# Designing a minibinder for a Balneolaceae response regulator

Our target is a response regulator from Balneolaceae, possibly just one domain of it.

Target sequence: MAKPLILHIEDTMSIYKMVAHKLKKSGYRVDHRKNGKEGLDAIKELLPDLVILDVMLPSMNGFEILRRMREDSKLEKVKVIMLTSKNRTGDLEKGFAFEVDDYLAKPFKPQELLLRINKILKE

Starting binder: SLEERLTDTFMRFQELQGKKKEREREGEEGDAEGKELDREIKRVKKRMSRLLDEYIKEDERENQ

Predicted starting complex, target first:
């Protein structure tokens, strides 16, 4: 059985490396893209099991990526964790929460992200 | 421990990046506070990279 594939869309290499080390140690495969446009292309091409998606990305923000994923029925099974910088008004978070599997506020510990991914993928 | 120091530094880095993005949204770049923030981000990023390299090396050694 193939290990689950996680796509981490992250513009900062140090954050990617930190997260990737933790996730790979737990049995996940991890691919990486530096910006939203390349990230969306990779989602369509790779069909990952889960995407880690920051709201604030270069070229295309995370909510735009999410919207485009929802327009493509081939991507409906791809799980999503959104990384958010603040807990903003409930309307914005509610408006996007219906299409994400979890939110995680920054700053976050790598173990917190791993536990949420485990809950989504290793049920 | 090394893992605890790495995690603390990672948390600090994320906090500083958050402050920088907030200031950019408010149009406050290039002033003295912004330059100090940039220097601190650079220092913390360097420390995080060193700690991560050390942590990966120790982790690989312990799993052999």
């Amino acid at each position: 059985m193939a290990k689950p594939l996680i796509l981490h869309i992250e513009d900062t290499m140090s954050i990617y490396k930190m997260v990737a080390h933790k996730l790979k140690k737990s049995g996940y495969r991890v691919d990486h893209r530096k910006n939203g446009k390349e990230g969306l292309d990779a989602i369509k091409e790779l069909l990952p099991d889960l995407v880690i998606l920051d709201v604030m990305l270069p070229s295309m923000n995370g909510f735009e990526i999410l919207r485009r994923m929802r327009e493509d029925s081939k991507l409906e099974k791809v799980k999503v964790i959104m990384l958010t910088s603040k807990n903003r008004t409930g309307d914005l978070e509610k408006g996007f929460a219906f299409e994400v599997d979890d939110y995680l506020a920054k700053p976050f510990k790598p173990q917190e992200l791993l536990l949420r991914i485990n809950k989504i993928l290793k049920e | 421990s090394l893992e605890e120091r790495l995690t603390d530094t990672f948390m600090r880095f994320q906090e500083l990046q958050g402050k920088k993005k907030e200031r950019e949204r408010e149009g406050e770049e290039g002033d003295a506070e912004g330059k100090e923030l940039d220097r601190e981000i650079k220092r913390v990023k360097k420390r995080m990279s060193r700690l991560l390299d050390e942590y990966i090396k120790e982790d690989e050694r312990e799993n052999q």

Every structure and binding effect we look at is computed, and nothing has been measured.

## 1. F13H + I56Y

Once we make F13H + I56Y, the predicted interaction is badly undermined. The binder's F13, on helix 1, rests against target T12 and I15; histidine keeps I15 but swaps T12 for a hydrogen bond to target S14. On helix 2, tyrosine adds a hydrogen bond to target H21. Hydrogen bonds disappear elsewhere, though, and the new ones may not repay the loss of greasy side chains.

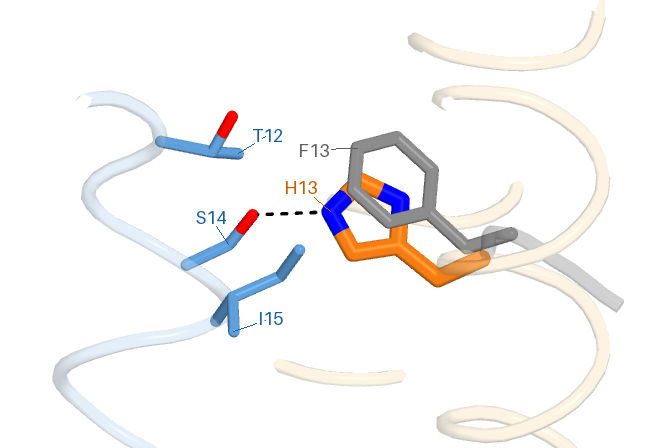
F13H beside target T12, S14 and I15, with the old side chain gray, the new one orange and target residues blue. In every panel, a dashed line is a polar contact in that particular model; the text counts only contacts that most of the models share.

## 2. Q14F + E15D

Next is Q14F + E15D, and predicted affinity falls sharply. Both original residues touch target P107, and Q14 also hydrogen-bonds to the backbone of target F108, which phenylalanine's ring cannot do. The variant has no reliable modelled placement, so we cannot inspect its contacts.

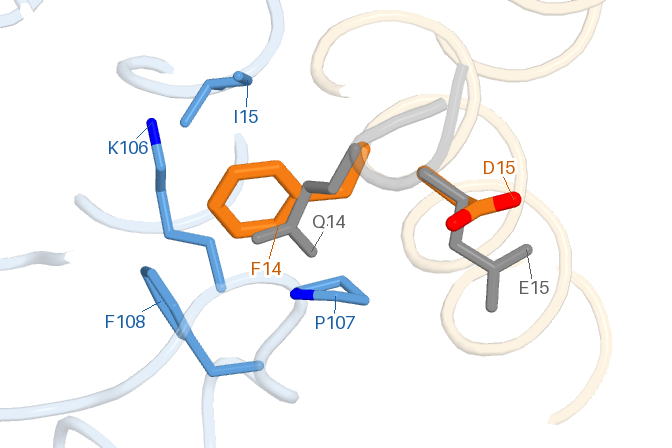
Q14F + E15D near target I15, K106, P107 and F108.

## 3. E3K + Q17I

Predicted binding after E3K + Q17I remains comparable. A salt bridge to target K22 becomes a meeting of like charges, and a hydrogen bond to target T12 becomes a glancing touch. Neither original bond seems essential.

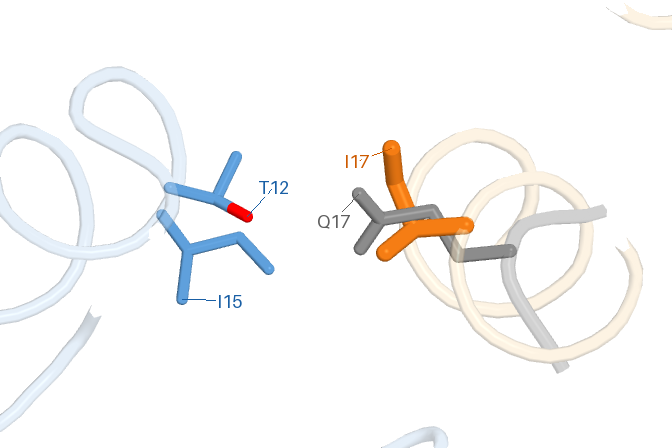
Q17I near target T12 and I15.

## 4. F13K + M48F

With F13K + M48F, the predicted interaction is far weaker. Lysine puts a charge where the binder's ring meets target T12 and I15, and phenylalanine replaces a flexible methionine beside target S14. Either could be disruptive, but no dependable bound structure emerges to tell us.

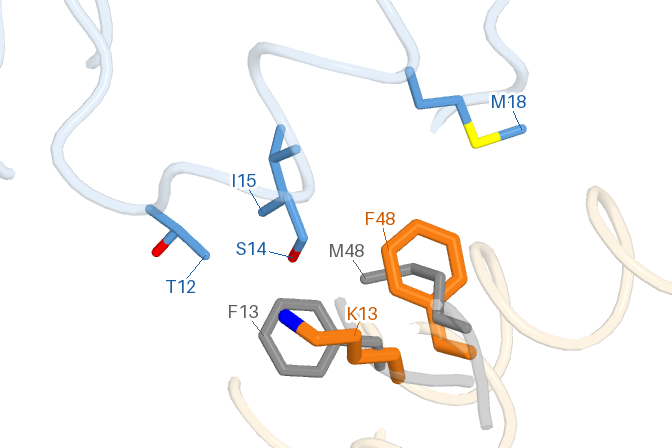
F13K + M48F near target T12, S14, I15 and M18.

## 5. G18I + S49M

Now G18I + S49M, and predicted affinity improves. Glycine has no steady contact, whereas isoleucine reaches target K106. Serine only grazes target S14, whereas methionine lies against both S14 and K17. Both probably bury more surface, including the greasy stems of those lysines. We carry the pair forward.

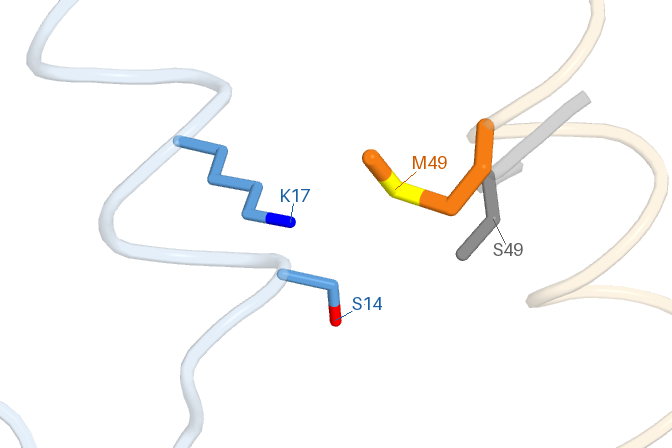
S49M beside target S14 and K17.

## 6. I18V + I56L

Modelled binding after I18V + I56L deteriorates. Valine still meets target K106, and leucine still meets target H21, but the binder's L52 loses target K17 and H21. Small changes of shape may be unsettling a neighbor.

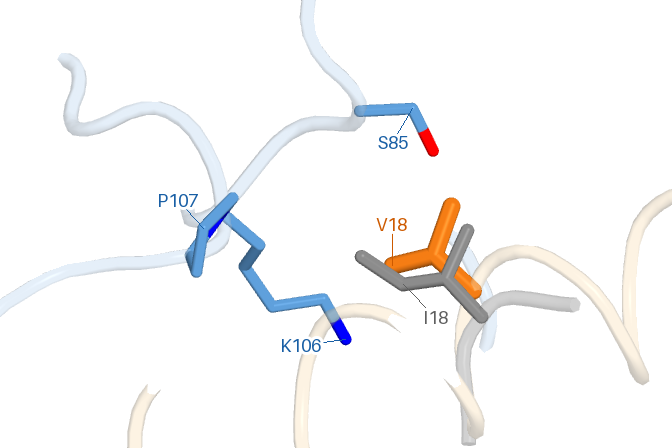
I18V near target S85, K106 and P107.

## 7. F10W + E15P

Once F10W + E15P is in place, the predicted interaction weakens. Tryptophan keeps F10's contacts with target I15, M18, F108 and P110, and adds a hydrogen bond to the F108 backbone. Proline still touches target P107, but the binder's F13 and Q14 each lose a contact. A larger ring or a proline-strained helix could be responsible.

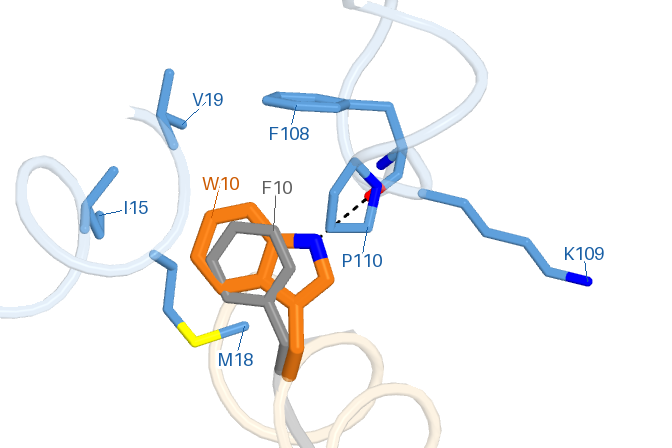
F10W among target I15, M18, V19, F108, K109 and P110.

## 8. F13S + I56N

For F13S + I56N, predicted affinity is much worse. Serine only skims target S14 and I15, and asparagine hardly reaches target H21. Smaller, polar side chains seem to leave uncovered the surfaces that phenylalanine and isoleucine bury.

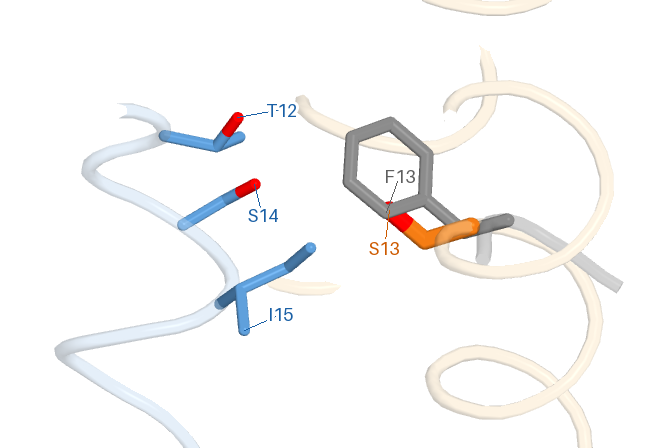
F13S near target T12, S14 and I15.

## 9. Q14R + K21E

Predicted binding after Q14R + K21E deteriorates greatly, with no trustworthy placement on the target. Arginine may be too long to reproduce Q14's bond to the target's F108 backbone. The binder's K21 forms a salt bridge with target D11 in the best design so far, and glutamate would be expected to repel it.

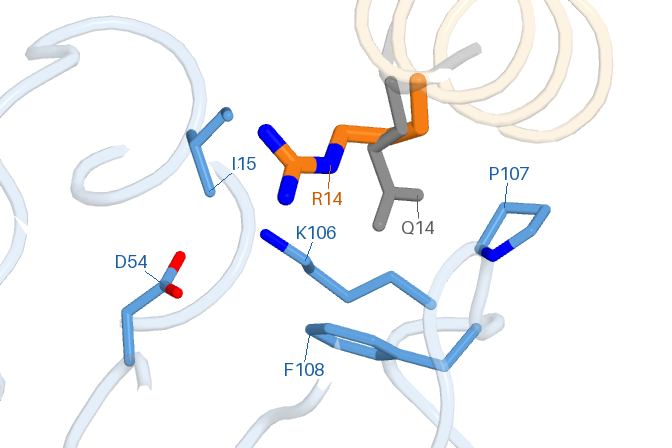
Q14R near target I15, D54, K106, P107 and F108.

## 10. L6N + K45D

Once we introduce L6N + K45D, the predicted interaction strengthens. Asparagine keeps leucine's contact with target M18. On helix 2, lysine simply leans on target S14, while aspartate hydrogen-bonds to it, and the binder's M49 now reaches target M18. The new bond is a plausible contributor, though we cannot separate the mutations. Both stay.

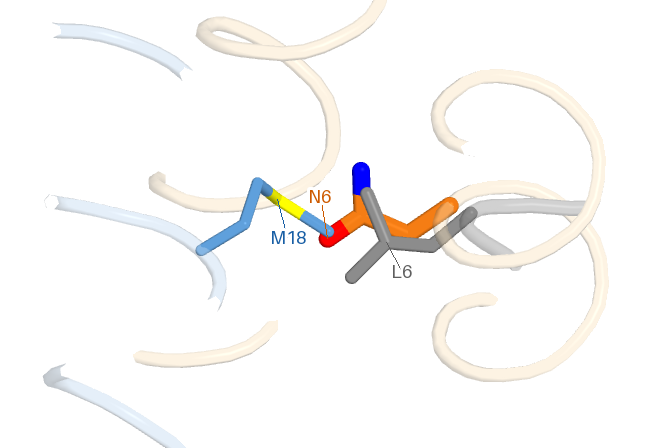
L6N beside target M18.

## 11. Q17I + Y55Q

We come to Q17I + Y55Q, and predicted affinity rises. Position 17 only brushes target T12, before and after. Glutamine gives up tyrosine's hydrogen bond to target K25 and most of its contact with H21, while the binder's D59 regains a hydrogen bond to H21. The contacts do not clearly explain the gain, but this becomes the best design so far.

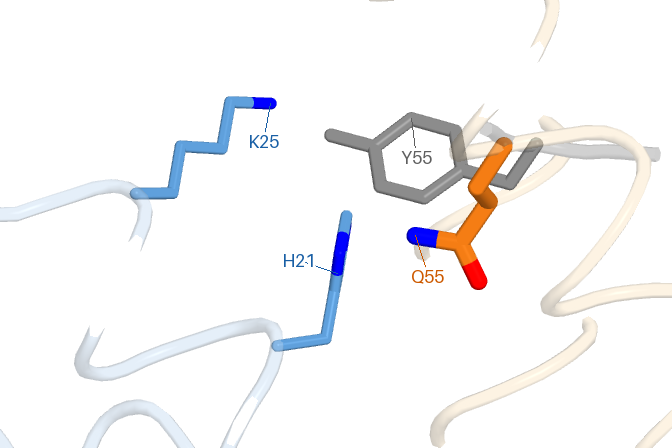
Y55Q near target H21 and K25.

## 12. F10I + K21Y

Modelled binding after F10I + K21Y declines. Isoleucine holds target M18 and P110 but loses I15 and F108, apparently too small to span this hydrophobic patch. Tyrosine trades the salt bridge with target D11 for contact with target M56. Either loss could matter.

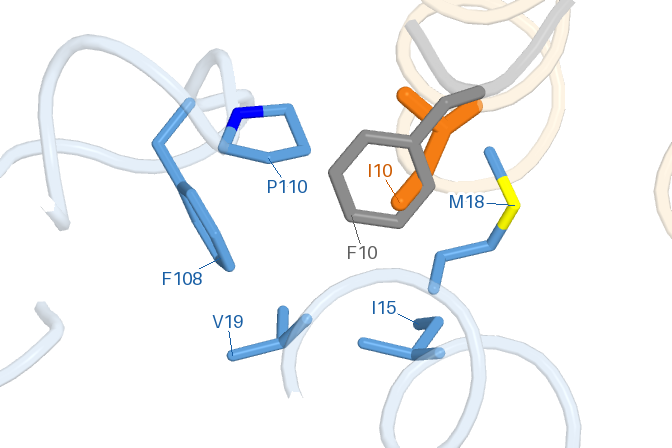
F10I among target I15, M18, V19, F108 and P110.

## 13. D53K + E58Q

With D53K + E58Q, the predicted interaction is preserved. Neither helix 2 position makes steady contact with the target, before or after, which probably explains why their charges matter so little.

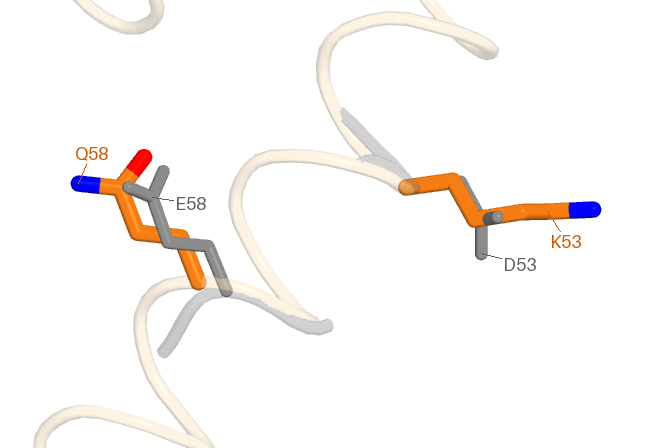
D53K + E58Q, with no target residue close enough to draw.

## 14. M11L + M48L

Next, M11L + M48L, and predicted affinity is maintained. L11 takes over methionine's contacts with target P107, F108 and K109. L48 keeps target M18 but lets go of S14. Leucine seems an adequate hydrophobic substitute, though we keep the methionines.

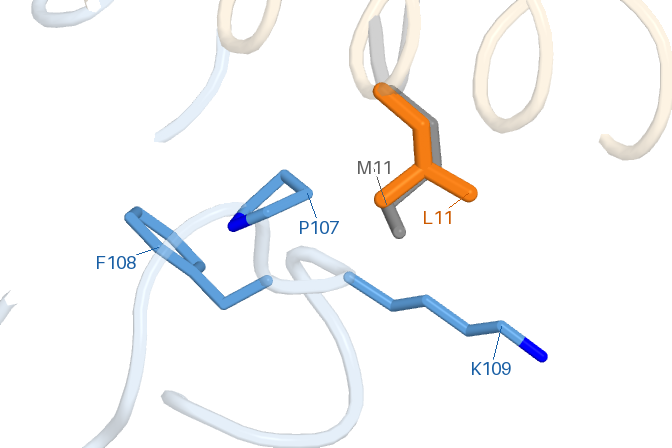
M11L beside target P107, F108 and K109.

## 15. Q14F + L52W

Predicted binding after Q14F + L52W worsens. Phenylalanine spreads across target I15, K106, P107 and F108 but forfeits the backbone hydrogen bond. Tryptophan meets target K17, M18 and H21, just as leucine does. The binder's F10 loses target F108, so the added bulk may be displacing useful contacts.

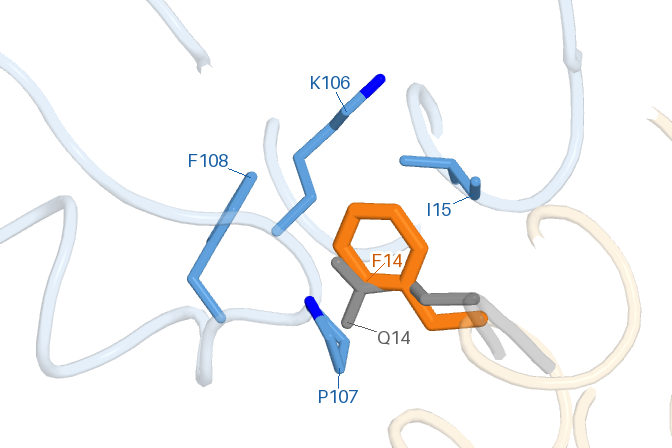
Q14F among target I15, K106, P107 and F108.

## 16. E22I + Q55N

Once we make E22I + Q55N, the predicted interaction holds about level. Isoleucine gains a faint touch on target M56, and asparagine grazes target H21 as glutamine does. Both seem too peripheral to matter much.

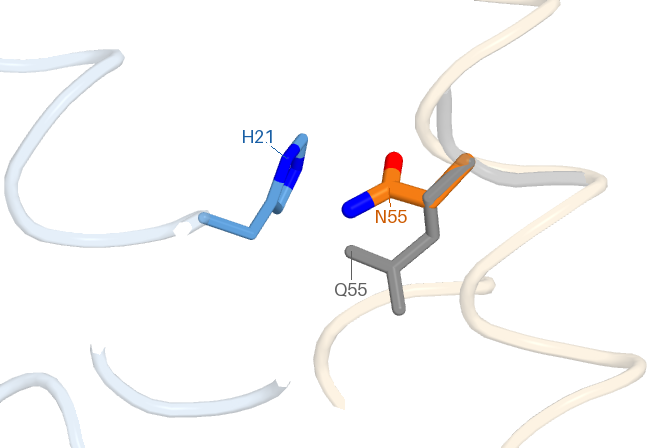
Q55N near target H21.

## 17. N6M + I18G

For N6M + I18G, predicted affinity is about the same. Methionine keeps asparagine's contact with target M18, while glycine abandons target K106. So I18 may be dispensable here, unless methionine offsets its loss.

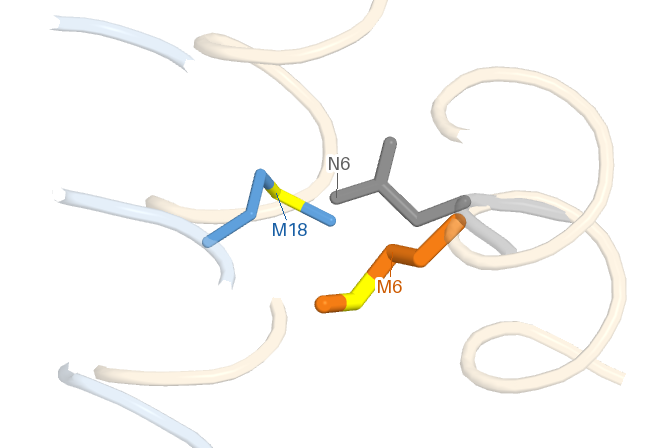
N6M beside target M18.

## 18. D8P + M49T

Modelled binding after D8P + M49T remains comparable. Position 8 has no steady target contact either way. Threonine loses target K17 and M18 and only brushes S14, while the binder's E3 and K21 gain contacts with target K22 and the M56 backbone, perhaps compensating.

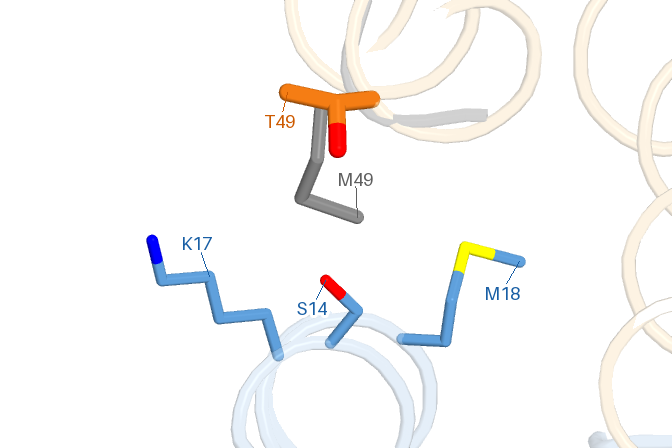
M49T near target S14, K17 and M18.

## What this target wants

The best design overall is variant 11, carrying L6N + Q17I + G18I + K45D + S49M + Y55Q. Its interface is confidently modelled, and it is predicted to bind far better than the start.

Final binder: SLEERNTDTFMRFQELIIKKKEREREGEEGDAEGKELDREIKRVDKRMMRLLDEQIKEDERENQ

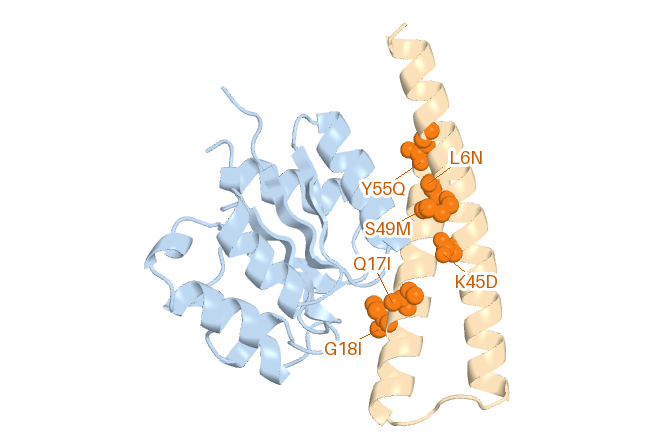
The final complex, with the target pale blue, the binder pale orange and side chains that differ from the start as orange spheres.

Mutations always come in pairs here, so our lessons about single positions are inferences. On helix 1, the predictions favor phenylalanine at 10 over target I15, M18, F108 and P110, and another at 13 against target T12 and I15. They favor methionine or leucine at 11 along the target's P107–K109 loop, glutamine at 14 to bond with that loop's backbone, and lysine at 21 opposite target D11.

On helix 2, they favor aspartate at 45 bonding to target S14, and medium-sized hydrophobic side chains at 48 and 52 over the target helix bearing M18. Isoleucine at 56 is worth keeping, as is D59 beside target H21 and K25. Larger hydrophobic residues at 18 and 49 help together, though each can later shrink in a variant with little predicted cost.

The predictions argue against polar replacements for F13, resizing F10, bulky substitutes for Q14, proline at 15 and giving up the K21 salt bridge. An extra hydrogen bond or a bigger ring is no guarantee of better modelled binding if the surrounding fit suffers.